User: The target is a JAB domain-containing protein from the TACK group, possibly just one domain of it.

Target sequence: MHVELKICRNAVELLKRYSDEVAPVEAVALLVGKASGLYGEVDAIYLVSNERRSSSSFSVSPEDLAFVARDIGERDIIGIFHSHPFWKAYPSSADMRYMWGYKFWLILGVDGLRCFTLLEEDIVEVNVKIEERQCDLIKVKK

Starting minibinder: MSDDELLEELIRRYVKIAKEILREKGLLDKEKNELIRVNVDGDRVEAILYYTDPVITIRGNLRSPEYEAEFERK

Predicted starting complex, target first:
């Protein structure tokens, strides 16, 4: 029984670098792996473009979603990552509009990397456990 | 019912309890989703609503209907 998202150190490092690279626009990535209850395990990340080109909101194109869905085969998209270049990693009401279809919400804010999931109408914070294994790291071309 | 299912049901119950307490005190913001941190140690479960004022912590156990609630001003 676990309340956590396991993610590889190489993935976390890439997410931080990508977030710095695209700032002040919010960085966006898809998390691929397996999930059960309040537990998730990431084995791949797919960096995607932020369709909104915004520092306070994000979206993922249907084309990028379709590419990732085909590329991962039988694996699942279990979550979504985005960055808050100027704010804490708390999900806003606007963020929830674009995250509701994803089990895990991984957010890098000024206060660090935090993960959340929706339980009915309420947001449950999930521990981020960084592991020394290797995740697949893919940047989706435009 | 698996332990994962029991945990989710317990958290739902804790959230309902916390929201009822806030509603009775006139402090419930109906337009705001609650942000909850969950800590688990064996069968012991702790749910913390830390966007509320007061902060509400509910502590209990997967195998018991009993719980304790604690309130802390920010």
């Amino acid at each position: 029984m676990h309340v956590e998202l396991k993610i590889c150190r190489n993935a976390v490092e890439l997410l931080k670098r990508y977030s710095d690279e695209v700032a002040p626009v919010e960085a966006v990535a898809l998390l691929v792996g397996k999930a059960s209850g309040l537990y998730g395990e990431v084995d791949a990340i797919y960096l995607v473009s932020n369709e909104r080109r915004s520092s306070s909101s994000f979206s993922v194109s249907p084309e990028d979603l379709a590419f990732v869905a085909r590329d991962i085969g039988e694996r699942d998209i279990i979550g979504i990552f985005h960055s808050h270049p100027f704010w804490k990693a708390y999900p806003s009401s606007a963020d929830m509009r674009y995250m509701w279809g994803y089990k895990f919400w991984l957010i890098l804010g000024v206060d660090g990397l935090r993960c959340f999931t929706l339980l009915e109408e309420d947001i449950v914070e999930v521990n981020v456990k960084i592991e020394e294994r290797q995740c697949d790291l893919i940047k989706v071309k435009k | 019912m698996s332990d994962d299912e029991l945990l989710e049901e317990l958290i739902r119950r804790y959230v309902k309890i916390a929201k009822e307490i806030l509603r009775e005190k006139g402090l419930l913001d109906k337009e705001k989703n609650e942000l909850i941190r969950v800590n688990v140690d064996g069968d012991r479960v702790e749910a913390i609503l830390y966007y509320t004022d007061p902060v509400i912590t509910i502590r209990g156990n997967l195998r018991s209907p009993e719980y304790e609630a604690e309130f802390e001003r920010k």

Model: All structures and effects on binding here are computed estimates that no experiment has tested.

User: What does I11V do in the binder's first helix?

Model: It underperforms in silico. The binder's Ile11 rests against the target's Leu119, and with valine the complex can no longer be modelled reliably. Valine is one carbon shorter, so it may not fill that hydrophobic contact. The starting design remains the current lead.

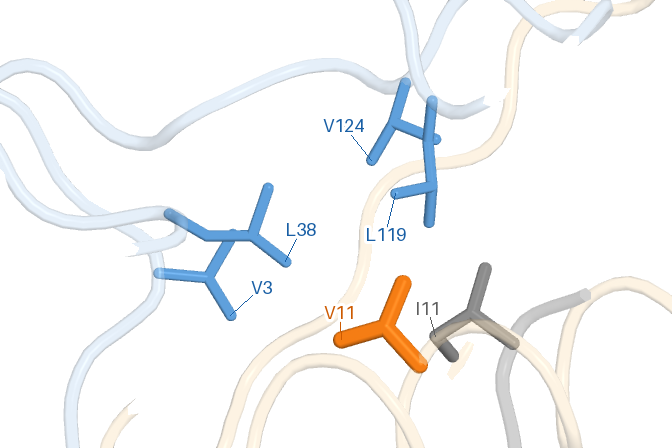
I11V near the target's Val3, Leu38, Leu119 and Val124, with the old side chain gray, the new one orange and target residues blue. Here and below, any dashes link polar atoms that lie close in one sampled model; the text follows the consensus of the predictions, so the two can differ.

User: What about L35D, in the first strand?

Model: This change is predicted to be harmful. The binder's Leu35 nestles against the target's Tyr90, Phe116 and Ile123, while the aspartate variant finds no dependable placement. Shielding a charge from water in such a nonpolar patch is probably costly. Leucine stays.

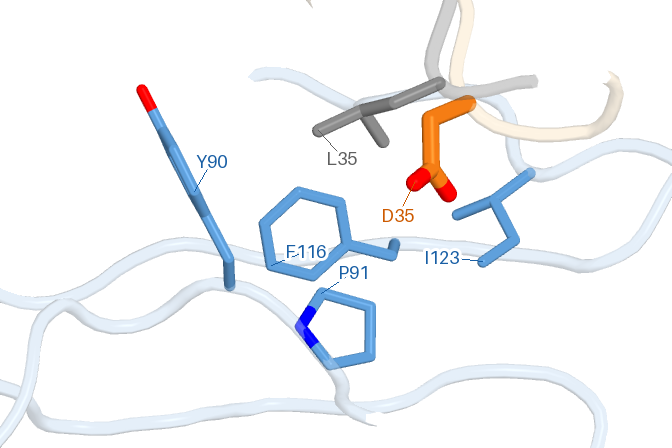
L35D overlaid on the earlier design's pose, by the target's Tyr90, Phe116 and Ile123.

User: How does K16R/E34A fare?

Model: It outperforms the start by a wide margin in silico and becomes the current lead. The binder's Lys16 had no lasting partner, whereas Arg16 forms a salt bridge with the target's Glu120. Ala34 keeps the glutamate's backbone hydrogen bonds to the target's Asp122 and Ile123, while removing a negative charge beside that acidic loop. The binder's Ser2 and Asp4 also gain contacts, and its Tyr50 loses a hydrogen bond. This round cannot divide the credit between the changes.

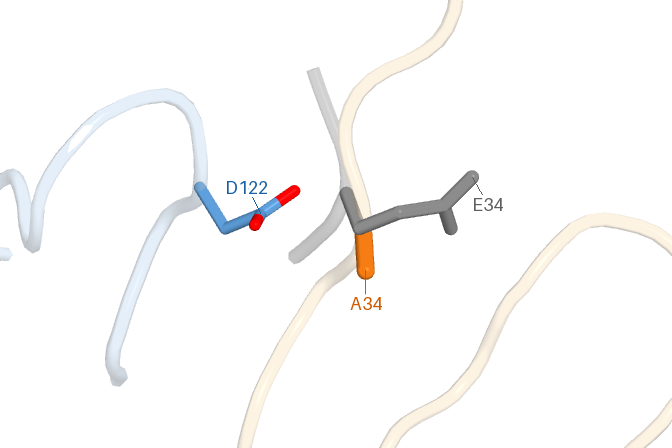
E34A beside the target's Asp122.

User: And E5Q/V15H, both in the first helix?

Model: The pair is predicted to be very damaging and is dropped. The binder's Glu5 only grazes the target's Ser36 and Gly37, and its Val15 only grazes Leu119 and Asp122, yet the variant has no reliable bound structure. Histidine might crowd the interface, but either change could be responsible.

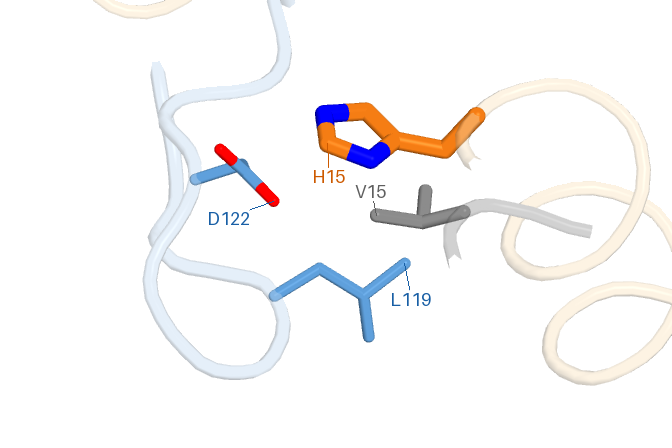
V15H near the target's Leu119 and Asp122.

User: What happens with I36L?

Model: It underperforms badly in silico, so isoleucine stays. The binder's Leu36 keeps the backbone hydrogen bonds to the target's Ile123 and Glu125 and still touches Val124, but loses isoleucine's contact with Asp122. The binder's Ser2 also loses its hydrogen bond to the target's Ser36. Isoleucine branches close to the backbone, which probably suits this pairing of strands better.

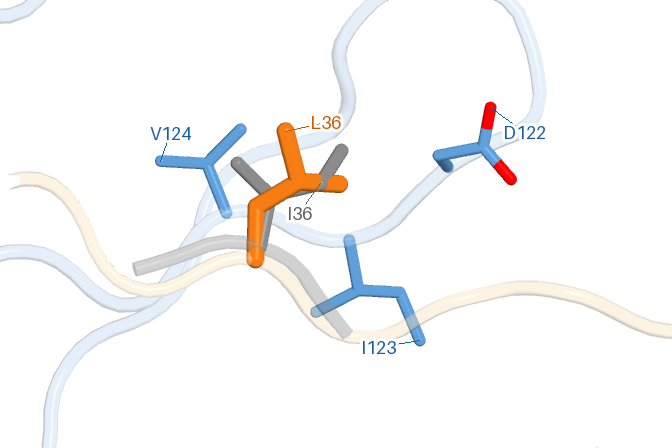
I36L alongside the target's Asp122, Ile123 and Val124.

User: What does R16L do?

Model: It is predicted to be tolerated, faring about the same as the current lead, which keeps arginine. Leucine gives up the salt bridge to the target's Glu120 and finds no other partner. That bridge therefore seems dispensable, perhaps because water competes for exposed charges.

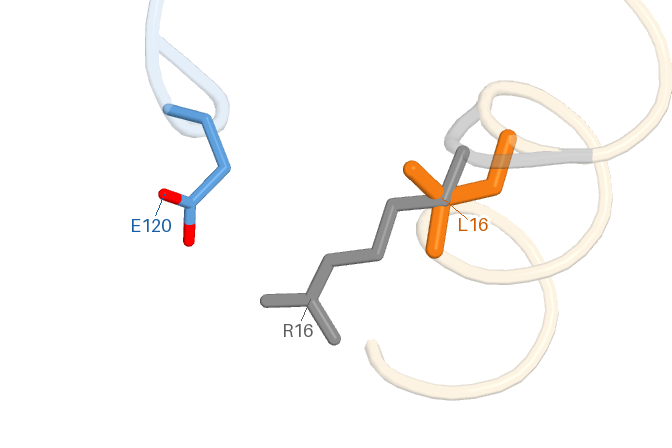
R16L near the target's Glu120.

User: And K19F, further along the helix?

Model: The change is predicted to be severely harmful and is not kept. The binder's Lys19 forms a salt bridge with the target's Asp122, and with phenylalanine no credible complex emerges. An aromatic ring cannot replace that charge pairing, which suggests this bridge matters more than the one at position 16.

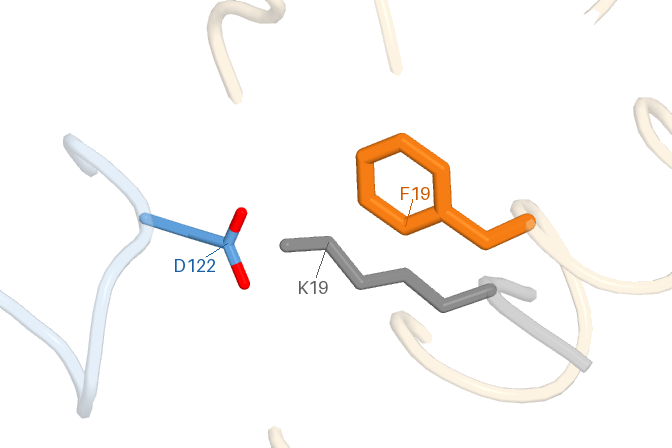
K19F beside the target's Asp122.

User: How about V15W?

Model: It greatly underperforms the current lead in silico. Where the binder's Val15 lightly brushes the target's Leu119 and Asp122, tryptophan leaves the binding mode unresolved. Together with the histidine variant, this suggests little room for a ring here. Valine stays.

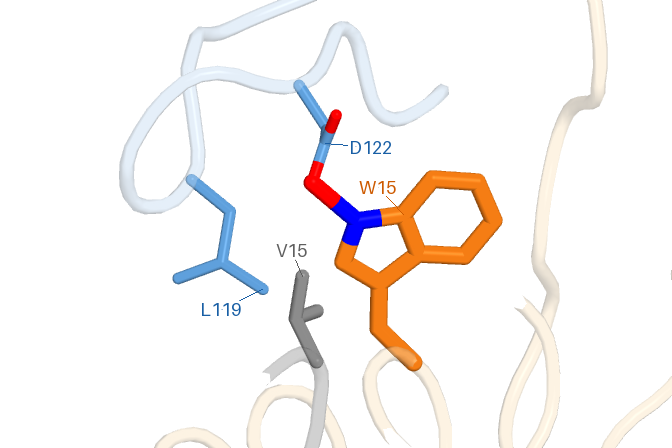
V15W near the target's Leu119 and Asp122.

User: What comes of R12Y?

Model: It is predicted to be damaging, so the current lead stands. The binder's Tyr12 keeps arginine's contact with the target's Leu119 and also touches Glu120. The binder's Arg16 loses its bridge to Glu120, while its Lys19 gains one to the target's Glu121. These exchanges do not clearly explain the decline, though losing a positive charge near an acidic loop may contribute.

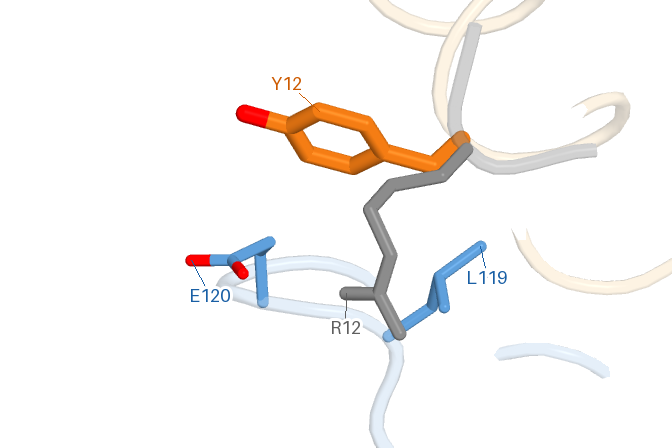
R12Y by the target's Leu119 and Glu120.

User: What about E8K/K19D?

Model: A large harmful effect is predicted, and neither change is kept. The binder's Glu8 pairs with the target's Lys103 and lies against Gly37, Leu38 and Leu119, while its Lys19 pairs with the target's Asp122. Both reversals would put like charges together, which may be why the variant has no trustworthy placement.

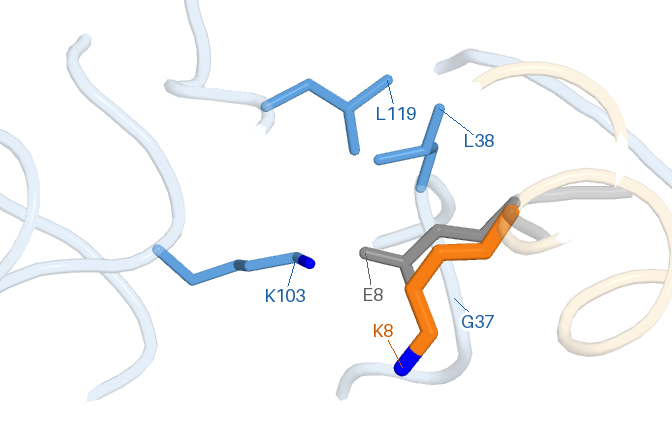
E8K overlaid on the earlier design's pose, near the target's Gly37, Leu38, Lys103 and Leu119.

User: And E8I on its own?

Model: It underperforms sharply in silico and is discarded. The binder again fails to settle into a reliable position. Isoleucine might seem suited to the target's Leu38 and Leu119, but it cannot pair with Lys103. Glutamate probably fits because it offers both a short nonpolar stem and a charged tip.

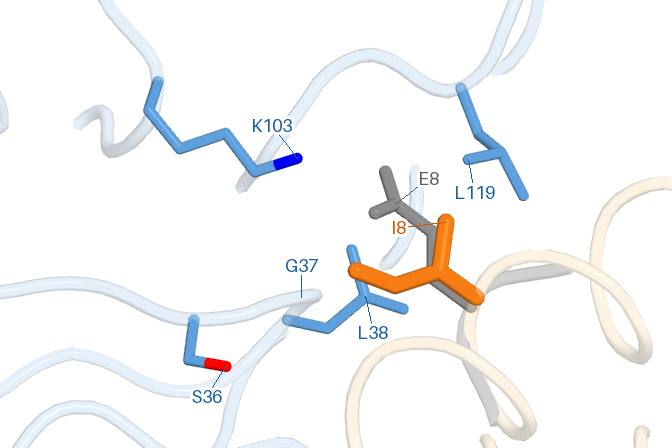
E8I overlaid on the earlier design's pose, near the target's Ser36, Leu38, Lys103 and Leu119.

User: How does L35M/R37Q do, in the first strand?

Model: The combination is predicted to be highly damaging, leaving the current lead in place. The binder's Met35 still touches the target's Tyr90 but trades Ile123 for Phe116. Its Gln37 loses arginine's salt bridge to the target's Glu125, although it also escapes the like charge of Arg114. Altered packing, the missing bridge or both could be to blame.

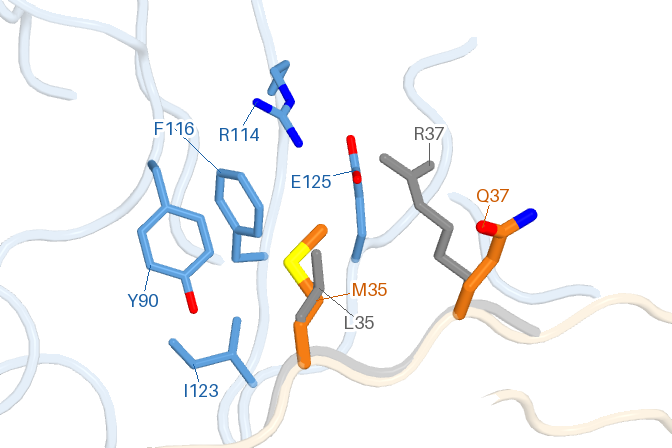
L35M/R37Q with the target's Tyr90, Arg114, Phe116, Ile123 and Glu125.

User: What does D4Q/R12K do?

Model: It is predicted to be advantageous and becomes the current lead. The binder's Gln4 keeps aspartate's contacts with the target's Met1 and Ser36, reaches Tyr39, and hydrogen-bonds to the backbone of His2. A longer side chain that can donate hydrogen bonds plausibly suits that site. The binder's Lys12 stays positive and touches the target's Glu120 as well as Leu119. The gain comes despite a lost hydrogen bond from the binder's Ser2, and neither change can claim it alone.

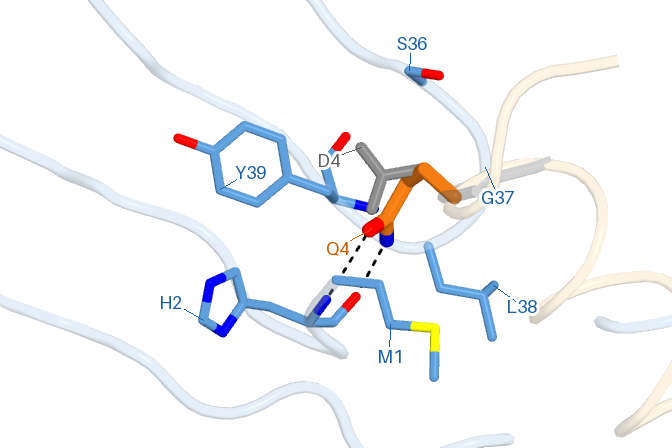
D4Q among the target's Met1, His2, Ser36 and Tyr39.

User: And E5F/L35K?

Model: In silico, this pair underperforms by a long way and is set aside. The binder's position 5 has no persistent partner with either residue. Its Lys35 keeps the target's Tyr90 and Ile123 but loses Phe116, and its Arg16 bridge disappears. A charge in the nonpolar patch is the likelier cause, echoing L35D, although the changes are not separated.

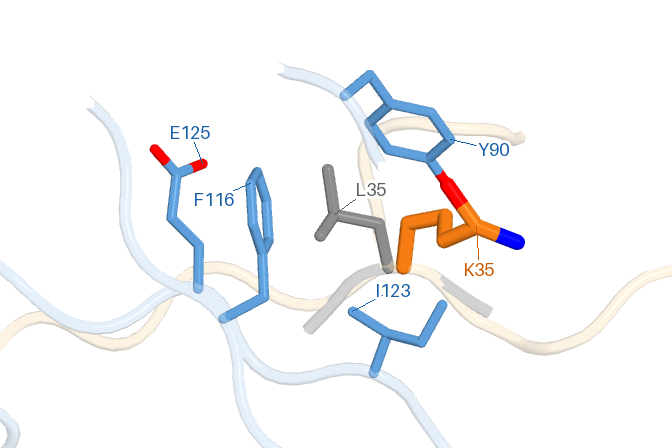
L35K near the target's Tyr90, Phe116 and Ile123.

User: What about A34E, which restores the starting residue?

Model: It is predicted to be harmful, so alanine stays. The binder's Glu34 makes the same contacts with the target's Asp122 and Ile123, and its Ile36 and Tyr51 even gain some, so contacts alone do not explain the result. Repulsion from the acidic loop is plausible. This suggests that E34A contributed to the earlier gain.

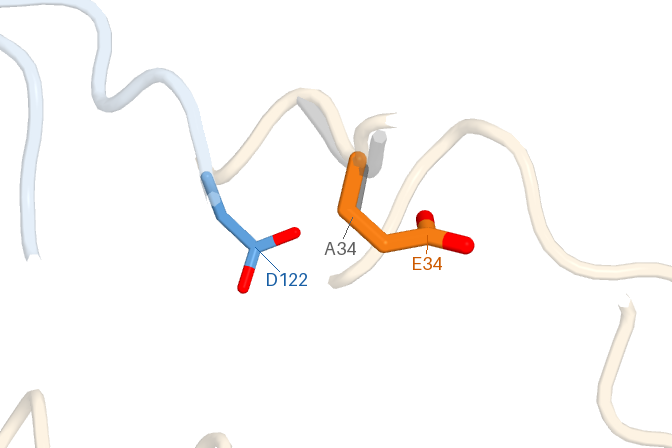
A34E beside the target's Asp122.

User: How does D3M fare, at the start of the helix?

Model: It underperforms the current lead in silico and is not adopted. The binder's Met3 sits more fully against the target's Met1 than aspartate did, but the binder's Val40 loses its contact with that same residue. The new contact may simply displace an old one, and aspartate generally stabilizes a helix's first turn better.

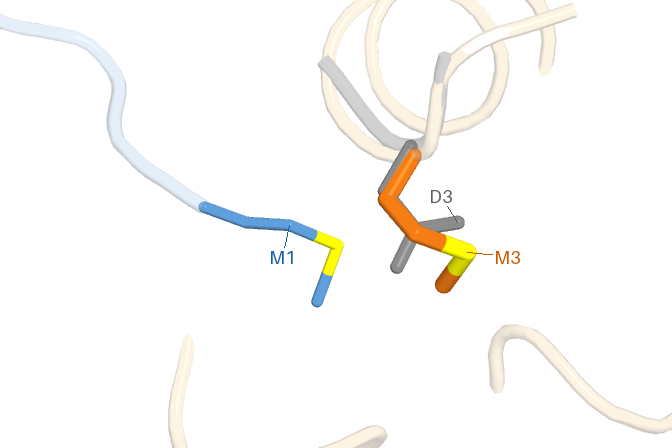
D3M next to the target's Met1.

User: And E8K/R37A?

Model: These changes are predicted to be damaging, and the current lead holds. The binder's Lys8 keeps the target's Leu119 but loses Leu38 and the bridge to Lys103, while its Ala37 gives up the bridge to the target's Glu125. The binder's Arg16 and Lys19 lose their bridges too. New contacts from its Gln4, Leu7 and Asn33 apparently do not make up for the lost charge pairs.

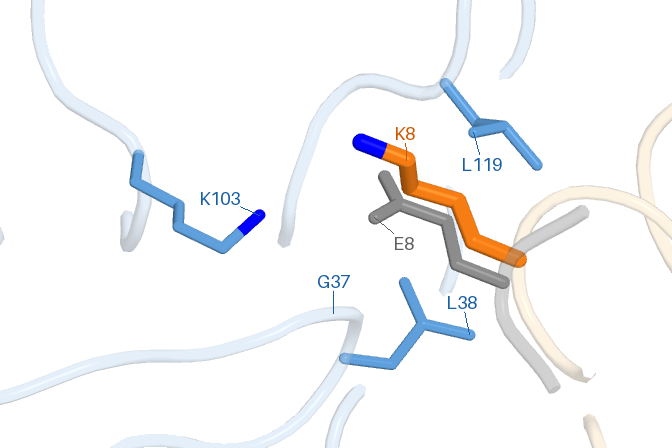
E8K near the target's Gly37, Leu38, Lys103 and Leu119.

User: What does T52P do, in a binder loop?

Model: It is predicted to be helpful and is carried into the current lead. Neither threonine nor proline makes lasting contact with the target. Elsewhere, the binder's Lys19 switches from the target's Asp122 to Glu121, its Arg16 loses its bridge, and its Asn33 loses a hydrogen bond. These shifts do not explain the gain, though proline may stiffen the loop.

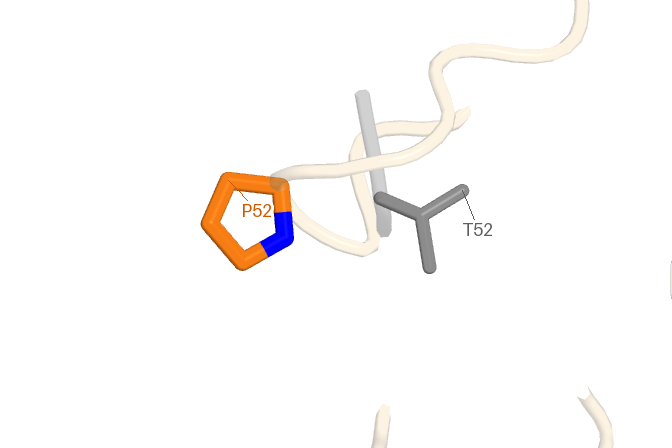
T52P, with no target residue close enough to be drawn.

User: And N33R, in the loop before the first strand?

Model: It outperforms the current lead in silico and replaces it. The binder's Asn33 only skimmed the target's Glu121 and Asp122, whereas Arg33 lies against Met96 and hydrogen-bonds to the backbone of Glu121. The binder's Arg16 bridges to the target's Glu120 again, and its Lys19 returns from Glu121 to Asp122. Arginine's reach and positive charge probably both suit this acidic region.

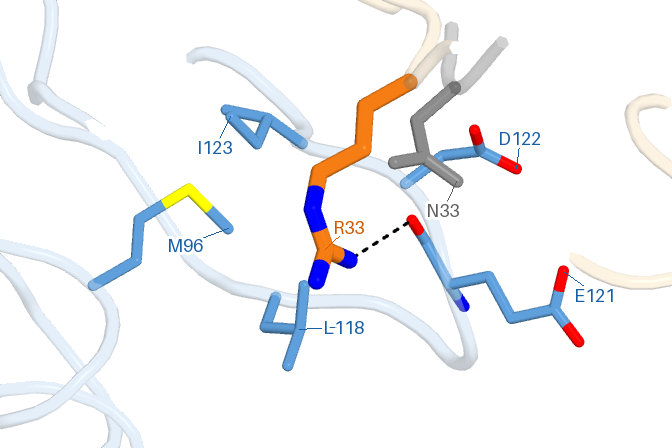
N33R near the target's Met96, Glu121, Asp122 and Ile123.

User: Which design comes out best overall?

Model: The one carrying D4Q/R12K/K16R/N33R/E34A/T52P. It far outperforms the start in silico, and its interface is modelled with confidence.

Final sequence: MSDQELLEELIKRYVRIAKEILREKGLLDKEKRALIRVNVDGDRVEAILYYPDPVITIRGNLRSPEYEAEFERK

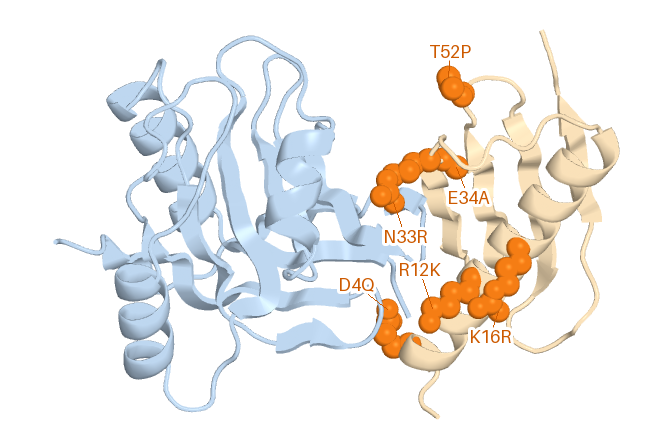
The whole final complex, with the target pale blue, the binder pale orange and side chains that differ from the start as orange spheres.

User: So what does this target want from a binder?

Model: The predictions favor a strand that pairs with the target's backbone from Asp122 to Glu125, with a helix covering Leu119. On the strand, they favor leucine at binder position 35 for the target's Tyr90, Phe116 and Ile123, and isoleucine at 36 against Val124. On the helix, they favor isoleucine at 11 and a small residue such as valine at 15.

They also favor matching the target's charges, with the binder's Glu8 opposite Lys103 and its Lys19 opposite Asp122. Near the target's acidic loop, they prefer arginine at binder position 33 and neutral alanine at 34, while the bridge from 16 looks optional. Proline at 52 is predicted to help indirectly. The binder's Gln4, Lys12 and Arg37 look useful too, though their support comes from paired changes.

The predictions argue against a charge at binder position 35, rings at 15, an acid at 34, and giving up the charges at 8 or 19. Even conservative swaps at 11 and 36 are predicted to be harmful, so shape seems to matter there as much as hydrophobicity.